The target was the KEOPS complex Pcc1-like subunit from Archaeoglobales.

Target sequence: MDQFTGTFEFRLNSPEIVYKSLKPEEGEGIRSKAKIYLKGDALLLKLEAEDLTSFRASLNTWLRLIKICEEVLGYEY

Starting nanobody, numbered sequentially along the chain: QVQLVESGGGLVQPGGSLRLSCAASGIIFRIVPGGWYRQAPGKQRELVARSVSAELIKYADSVKGRFTISRDNDKSTVYLQMNSLKPEDTAVYYCNIDALLRGDYPLGESWGQGTQVTVSS

Predicted complex (target, then binder):
């Protein structure tokens, strides 16, 4: 049973291309699981992890991947 | 942990071509994104090309139409085909790979040690 869960909504200008680009990175580790979805004009990220260290690592990775997609698309933050 | 081996650099005349390869070794599950940067003496490292997917690729304006990034995820290798080389392309070229999840841990960003490209008469 995972002790740490989170759902994060990213309202992006081009969420479909980010979703398609990052979908192959979706998956299940031994201590964590990540799923992404399209919801209207938003990208949803659902994370589950057994411990806080794995949860933080997974979240940081996904935030970096989304940031890189946005940079390649030409959006600034 | 993750080692990147760049190859394919060297000395070439203007108008020539080189193909750079960046092979990732160690404990790697996937390469996303892959990219190439360069640094000339006295200058900051700058983006040359970065690819997240077939649909999401960016090139520096100075190399568009001349350079092509590609990758082979089965071989954990990123390539840069450089055509119509100019003296201004002279720099150390670095590959950058953001390797993802192996088992319980995301692997993070990795950089190679660089390969010299020199374009001179």
């Amino acid at each position: 049973m995972d002790q740490f869960t989170g759902t994060f909504e990213f309202r992006l200008n081009s969420p479909e291309i980010v979703y398609k680009s990052l979908k192959p990175e979706e998956g299940e580790g031994i201590r964590s699981k990540a799923k992404i979805y399209l919801k209207g004009d938003a990208l949803l990220l659902k994370l589950e992890a057994e411990d806080l260290t794995s949860f933080r690592a997974s979240l940081n990775t996904w935030l970096r991947l989304i940031k890189i997609c946005e940079e390649v698309l030409g959006y600034e933050y | 942990q993750v080692q990147l081996v760049e190859s394919g650099g060297g000395l070439v005349q203007p108008g020539g071509s080189l193909r750079l390869s960046c092979a990732a070794s160690g404990i790697i599950f996937r390469i996303v994104p892959g990219g190439w940067y360069r640094q000339a003496p006295g200058k900051q490292r700058e983006l040359v090309a970065r690819s997240v997917s077939a649909e999401l690729i960016k090139y520096a304006d100075s190399v568009k139409g001349r350079f092509t990034i590609s990758r082979d995820n089965d071989k954990s290798t990123v390539y840069l085909q450089m055509n119509s080389l100019k003296p201004e392309d002279t720099a150390v070229y670095y590959c950058n790979i953001d390797a993802l999840l192996r088992g319980d841990y995301p692997l993070g960003e990795s950089w190679g040690q660089g390969t010299q490209v020199t374009v001179s008469s």

All structures and effects on binding were computed predictions, untested by experiment.

The first mutant combined p.Leu56Phe and p.Leu100Gln in the binder, and this form was predicted to perform worse than the starting design, which served as the reference. Binder Leu56, in CDR2, had rested against target Ser21, Cys69, Val72 and Leu73, and Leu100, in CDR3, against target Leu65. No reliable pose emerged, perhaps because these largely nonpolar surfaces suited a bulky ring or a polar amide poorly.

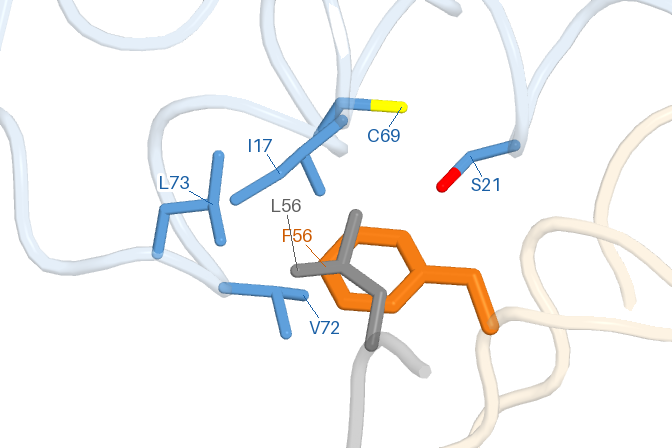
The p.Leu56Phe site, with the old side chain gray, the new one orange, and target Ile17, Ser21, Cys69, Val72 and Leu73 blue. Throughout, dashed lines are the polar contacts of just the one model drawn; the text follows the consensus of the predictions, so the two can differ.

Introducing p.Glu55Asp and p.Asp104Met left predicted binding about as strong as before. Binder Glu55 had only grazed target Ile17 and Lys20, whereas Asp55 formed a salt bridge with that lysine. Binder residue 104 stayed peripheral. The new charge pair brought no evident net benefit, and neither mutation was kept.

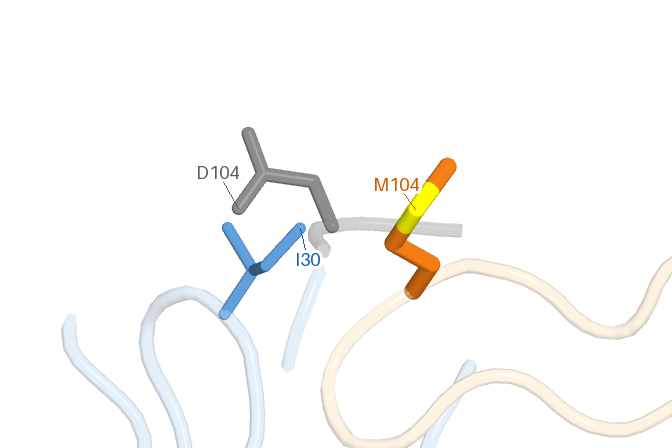
The p.Asp104Met site near target Ile30, with the old binder laid onto the new pose.

With p.Val52Leu and p.Gly103Asn, the binder's affinity was expected to fall. Its Val52 had lain at the edge of contact with target Ser21, Leu22, Ile68, Cys69 and Val72, while its Gly103 had no steady partner. The mutant could not be placed confidently; crowding by leucine or loss of glycine's flexibility may have contributed.

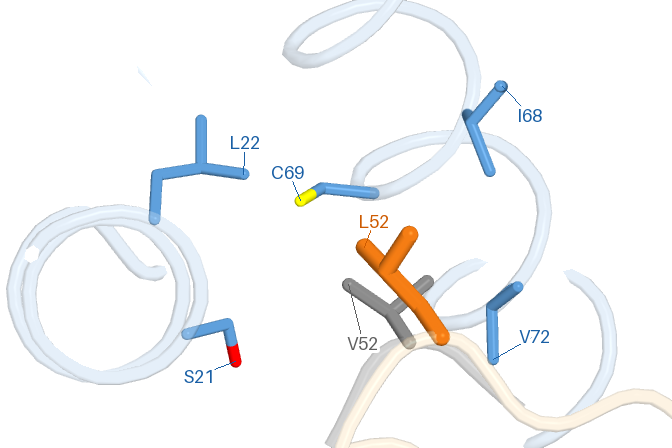
The p.Val52Leu site among target Ser21, Leu22, Ile68, Cys69 and Val72.

The affinity of the p.Pro33Ile and p.Ser53Ala mutant was estimated to be lower than that of the reference. Binder Pro33, in CDR1, had packed against target Ile68, and binder Ser53 had hydrogen-bonded to target Ser21. Alanine's lack of a hydroxyl offered one explanation, although no dependable pose was available to support it.

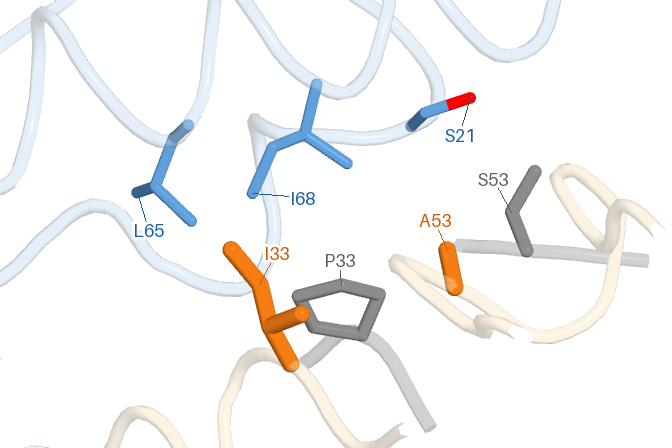
The p.Pro33Ile and p.Ser53Ala sites with target Ser21, Leu65 and Ile68.

The mutant bearing p.Arg30Tyr and p.Leu56Met performed worse than the reference in the predictions. Binder Arg30 had donated a hydrogen bond to the backbone of target Pro24, and the new contacts were uncertain. Flexible methionine may have fitted the patch around target Val72 less well than branched leucine, but the tyrosine could equally have been responsible.

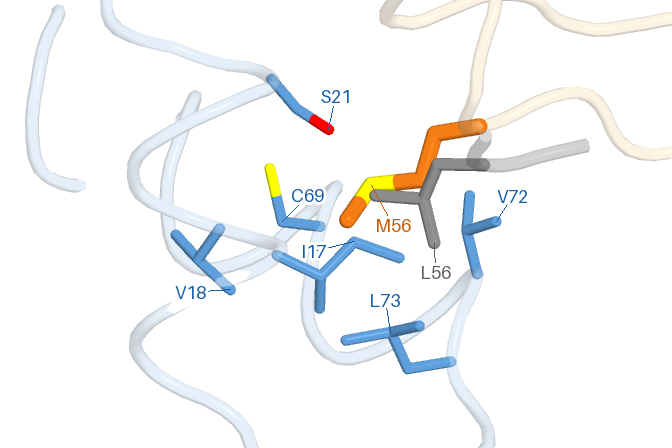
The p.Leu56Met site with target Ile17, Val18, Ser21, Cys69, Val72 and Leu73.

The p.Glu55Gly and p.Pro106Gly form was predicted to perform on a par with the reference, which was retained. Binder Gly55 still brushed target Ile17, and binder Gly106 just reached target Thr61, where proline had made no steady contact. Neither original side chain appeared to contribute much.

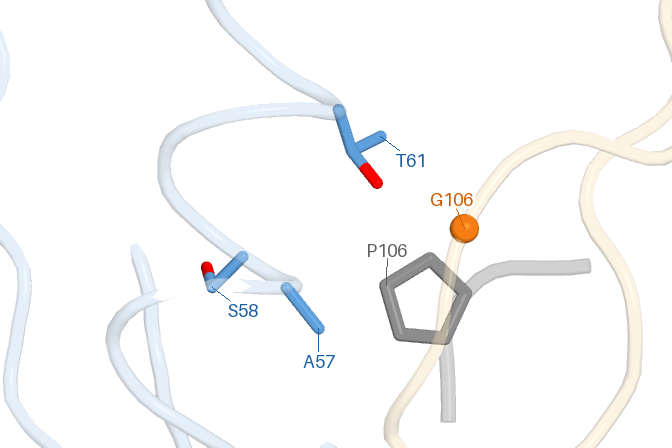
The p.Pro106Gly site beside target Ala57, Ser58 and Thr61.

Together, p.Asp98Ile and p.Pro106Glu left the nanobody an equally good binder by prediction, and were not adopted. Binder Asp98 had formed a salt bridge with target Arg64; isoleucine only skimmed that arginine and target Ile68. Binder Glu106 scarcely met target Thr61, but binder Tyr105 gained hydrogen bonds with target Gly27 and Thr61. The salt bridge thus seemed dispensable, or its loss was offset.

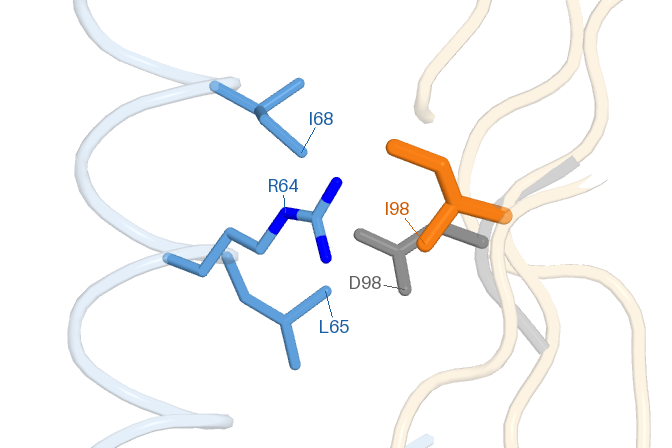
The p.Asp98Ile site facing target Arg64, Leu65 and Ile68.

When the binder carried p.Arg30Ile and p.Pro106Leu, its computed affinity held steady. Binder residue 30 exchanged its hydrogen bond to target Pro24 for packing against target Glu25. Unlike the proline, binder Leu106 lay against target Thr61, Arg64 and Leu65, with a backbone hydrogen bond to the threonine. The added contacts yielded no net advantage, and the reference stood.

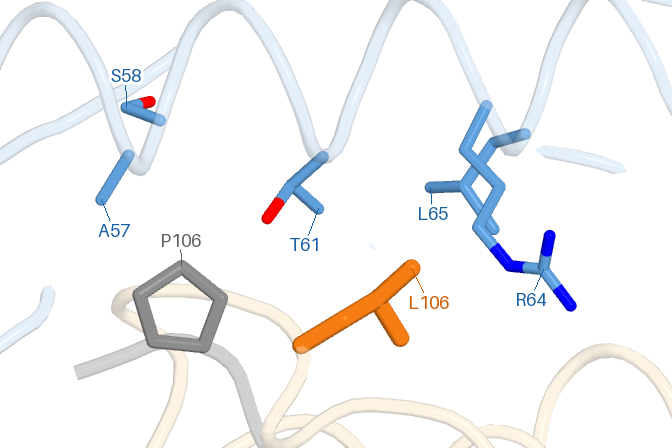
The p.Pro106Leu site with target Ala57, Ser58, Thr61, Arg64 and Leu65.

For the p.Pro33Val and p.Ala54Glu mutant, affinity was estimated to be higher, and it became the reference. Binder Val33 met target Ile68 as proline had, residue 54 of the binder still lacked a stable partner, and its Asp104 gained packing against target Gly29. A small branched side chain may have suited the nonpolar isoleucine, but the contacts did not clearly explain the gain.

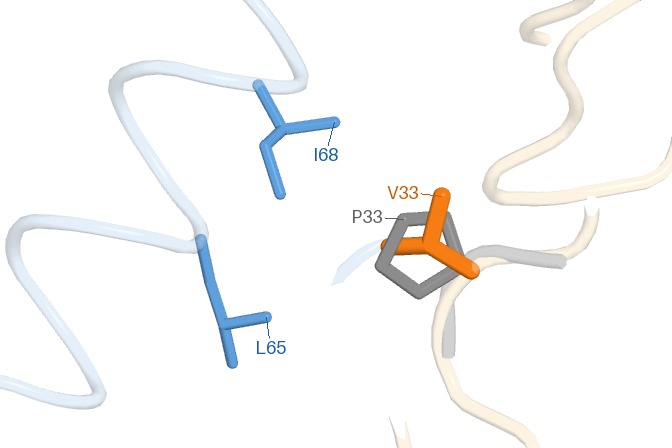
The p.Pro33Val site beside target Leu65 and Ile68.

The mutant with p.Arg30Lys and p.Arg50Gln was predicted to perform far worse than this reference. There, binder Arg30 had formed a salt bridge with target Glu25, while binder Arg50 had paired with target Glu71 and lain across Ile68 and Val72. No credible pose remained. Since lysine preserved a positive charge and glutamine did not, position 50 was the likelier cause.

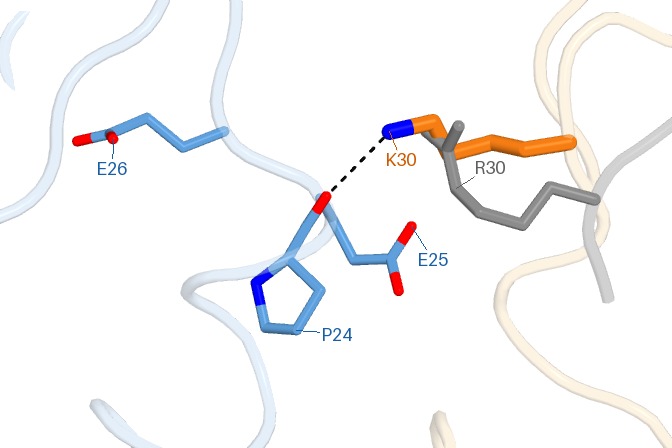
The p.Arg30Lys site with target Pro24, Glu25 and Glu26.

The form combining p.Arg30Lys with p.Asp98Leu was predicted to outperform the reference, and both mutations were carried forward. Binder Lys30 maintained the salt bridge to target Glu25, which further implicated glutamine in the preceding result. Binder Leu98 replaced a charge pair with packing on target Arg64, and binder Leu107 settled against target Thr61, Arg64 and Leu65. Broader nonpolar coverage of this helix plausibly helped, though neither mutation was tested alone.

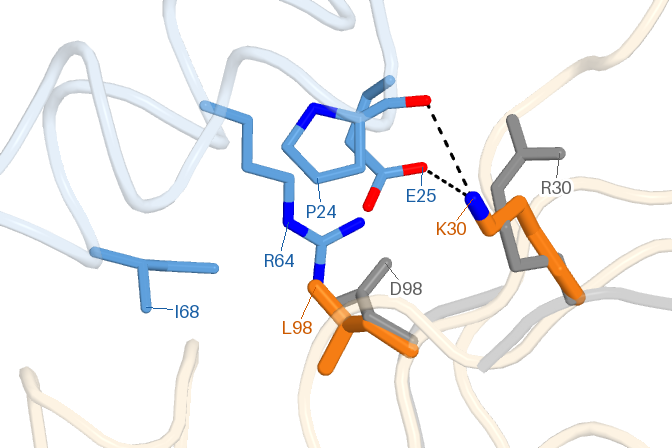
The p.Arg30Lys and p.Asp98Leu sites with target Pro24, Glu25, Arg64 and Ile68.

The pair p.Leu56His and p.Leu107Phe left a far weaker predicted binder. Binder Leu56 had contacted target Ile17, Ser21, Cys69, Val72 and Leu73, and binder Leu107 had covered target Thr61, Arg64 and Leu65. The mutant had no trustworthy pose. A polar imidazole at one patch and a larger ring at the other could each have disrupted the fit.

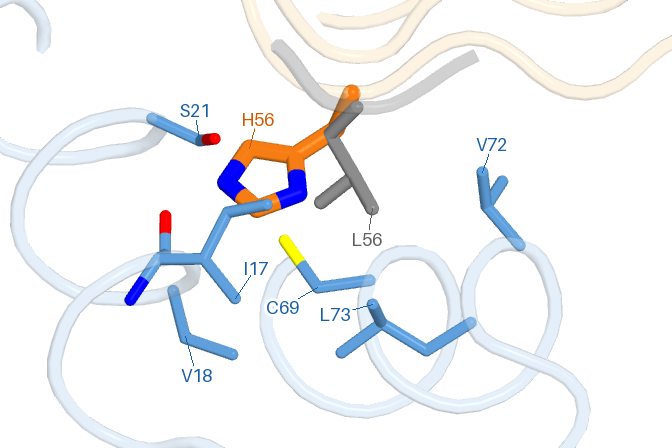
The p.Leu56His site, laid onto the earlier design's pose, with target Ile17, Ser21, Cys69, Val72 and Leu73.

With p.Leu56Asp and p.Leu107Phe, affinity was expected to fall sharply. The same two binder leucines were replaced, and again the complex could not be modelled with confidence. Burying a carboxylate near target Val72 and Leu73 would probably have been costly, although the phenylalanine shared with the previous mutant prevented separating the effects.

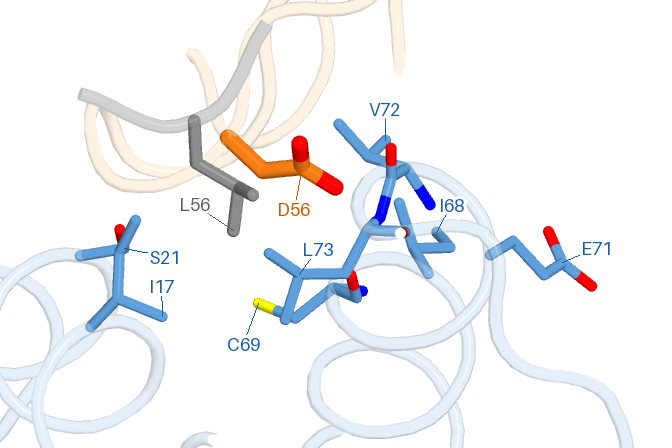
The p.Leu56Asp site, laid onto the earlier design's pose, with target Ile17, Ser21, Cys69, Glu71, Val72 and Leu73.

The estimated affinity of the p.Val33Phe and p.Leu98Glu mutant was below that of the reference. Binder Phe33 still touched target Ile68, and binder Glu98 added a salt bridge to its packing on target Arg64. However, binder Arg50, Lys58 and Leu107 lost their packing against target Ile68, Val72 and Thr61, respectively. The extra bulk or charge may have displaced these neighbours.

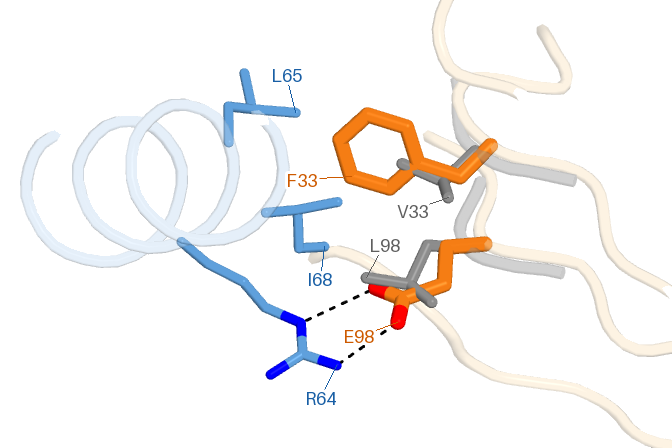
The p.Leu98Glu and p.Val33Phe sites with target Arg64, Leu65 and Ile68.

The p.Glu55Gln and p.Leu56Glu mutant was computed to perform far worse than the reference. Binder Glu55 had leaned on target Ile17, next to the patch occupied by binder Leu56, and no convincing pose followed their replacement. Because position 55 had tolerated aspartate and glycine, suspicion fell on the charge introduced at 56.

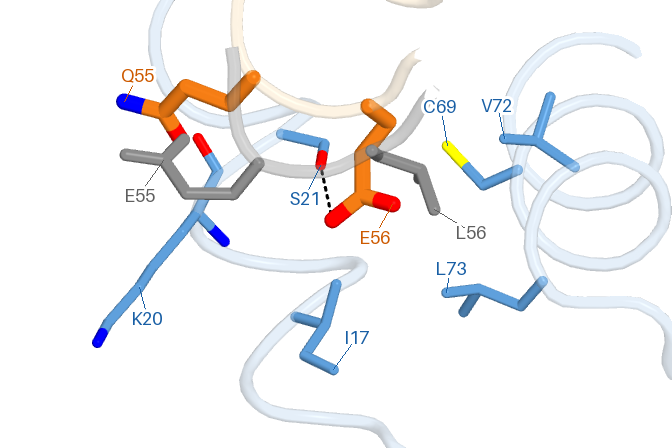
The p.Leu56Glu and p.Glu55Gln sites with target Ile17, Lys20, Ser21, Cys69, Val72 and Leu73.

The p.Leu98Phe and p.Tyr105Phe form was predicted to perform better than the reference and replaced it. Binder residue 98 shifted its packing from target Arg64 to Ile68, giving the ring a fully nonpolar partner. Binder Phe105 stayed against target Gly29 without the hydroxyl, and the backbone of binder Leu107 gained a hydrogen bond to target Arg64. Either mutation could have supplied the benefit.

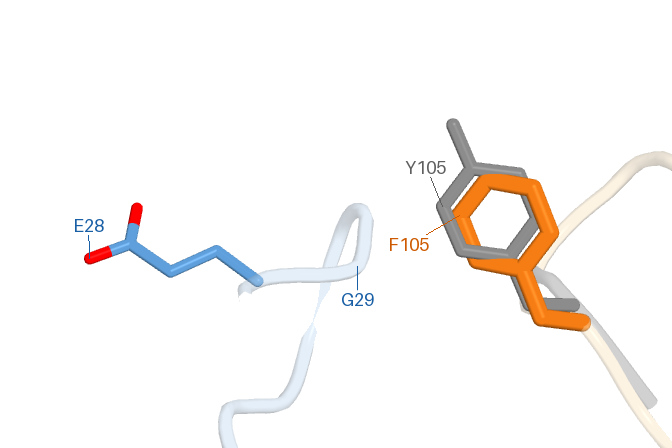
The p.Tyr105Phe site beside target Glu28 and Gly29.

Introducing p.Val33Pro and p.Phe98Glu left the nanobody a much weaker binder in the predictions. Both positions still contacted target Ile68, and binder Glu98 formed a salt bridge with target Arg64. New hydrogen bonds appeared elsewhere, but binder Phe105 left target Gly29, and binder Leu107 lost its packing on target Thr61 and its bond to Arg64. The polar gains apparently could not compensate for the altered CDR3 fit.

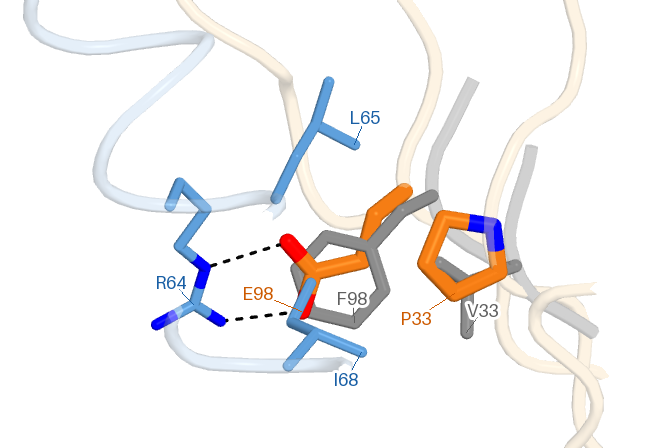
The p.Phe98Glu and p.Val33Pro sites with target Arg64, Leu65 and Ile68.

When the binder carried p.Ser53Thr and p.Leu56Gln, its modelled affinity dropped steeply. Its Ser53 had hydrogen-bonded to target Ser21, and its Leu56 had sat against target Ile17, Cys69, Val72 and Leu73. The new arrangement was unresolved. Even an uncharged polar group may have suited that patch poorly, and threonine's extra methyl may have added crowding.

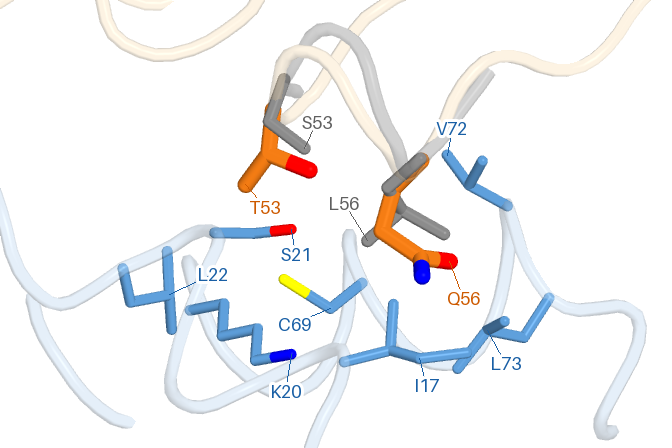
The p.Leu56Gln and p.Ser53Thr sites, laid onto the earlier design's pose, with target Ile17, Ser21, Cys69, Val72 and Leu73.

The affinity of the p.Arg50Trp and p.Val52Ile mutant was estimated to be far lower than that of the reference. Binder Trp50 preserved packing on target Ile68 and Val72 but lost the salt bridge to Glu71. Binder Ile52 reached target Ile68 as well as Cys69. As with glutamine at position 50, the missing charge was a plausible cause, though added bulk could also have mattered.

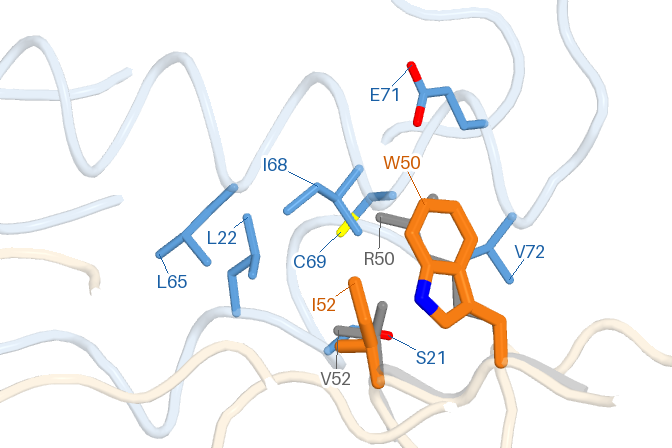
The p.Val52Ile and p.Arg50Trp sites with target Ser21, Leu22, Leu65, Ile68, Cys69, Glu71 and Val72.

The best design overall carried p.Arg30Lys, p.Pro33Val, p.Ala54Glu, p.Asp98Phe and p.Tyr105Phe. It was predicted to bind far better than the starting nanobody, with moderate confidence in the modelled interface.

Final sequence: QVQLVESGGGLVQPGGSLRLSCAASGIIFKIVVGGWYRQAPGKQRELVARSVSEELIKYADSVKGRFTISRDNDKSTVYLQMNSLKPEDTAVYYCNIFALLRGDFPLGESWGQGTQVTVSS

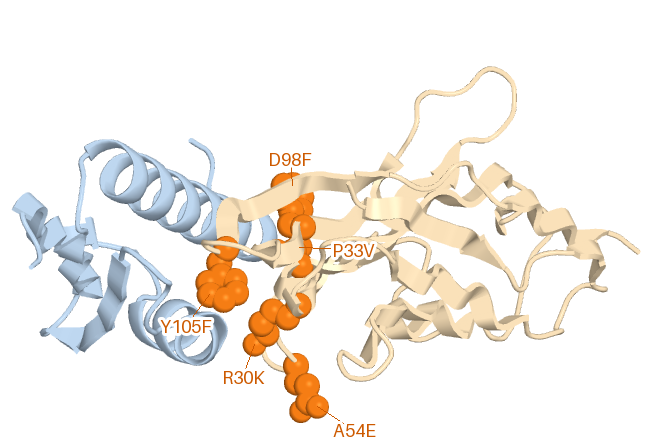
The whole final complex, with the target pale blue, the binder pale orange, and side chains differing from the start as orange spheres.

Overall, the predictions favored a binder that covered the target's nonpolar helical surface and met its glutamates with positive charges. In CDR2, this meant leucine at 56 against target Ile17, Cys69, Val72 and Leu73, a small hydroxyl at 53 for target Ser21, and arginine at 50 to pair with target Glu71 while lying over Ile68 and Val72. Binder Val52 and Lys58 added packing on target Cys69 and Val72, respectively. In CDR1, the favored design paired lysine at 30 with target Glu25 and placed compact valines at 32 and 33 against target Leu65 and Ile68. In CDR3, it set phenylalanine at 98 on target Ile68 and leucine at 107 across target Thr61, Arg64 and Leu65, while binder Asp104 and Phe105 met the target loop at Ile30 and Gly29.

Binder positions 55, 104 and 106 tolerated the changes tried. The predictions disfavored mutants that replaced binder Leu56, Ser53 or Leu107, removed the charge at 50, enlarged the valines at 33 or 52, or placed glutamate at 98. Because mutations always came in pairs, these preferences remained inferences, but an added salt bridge or hydrogen bond was repeatedly insufficient to improve predicted binding, especially where existing packing was lost.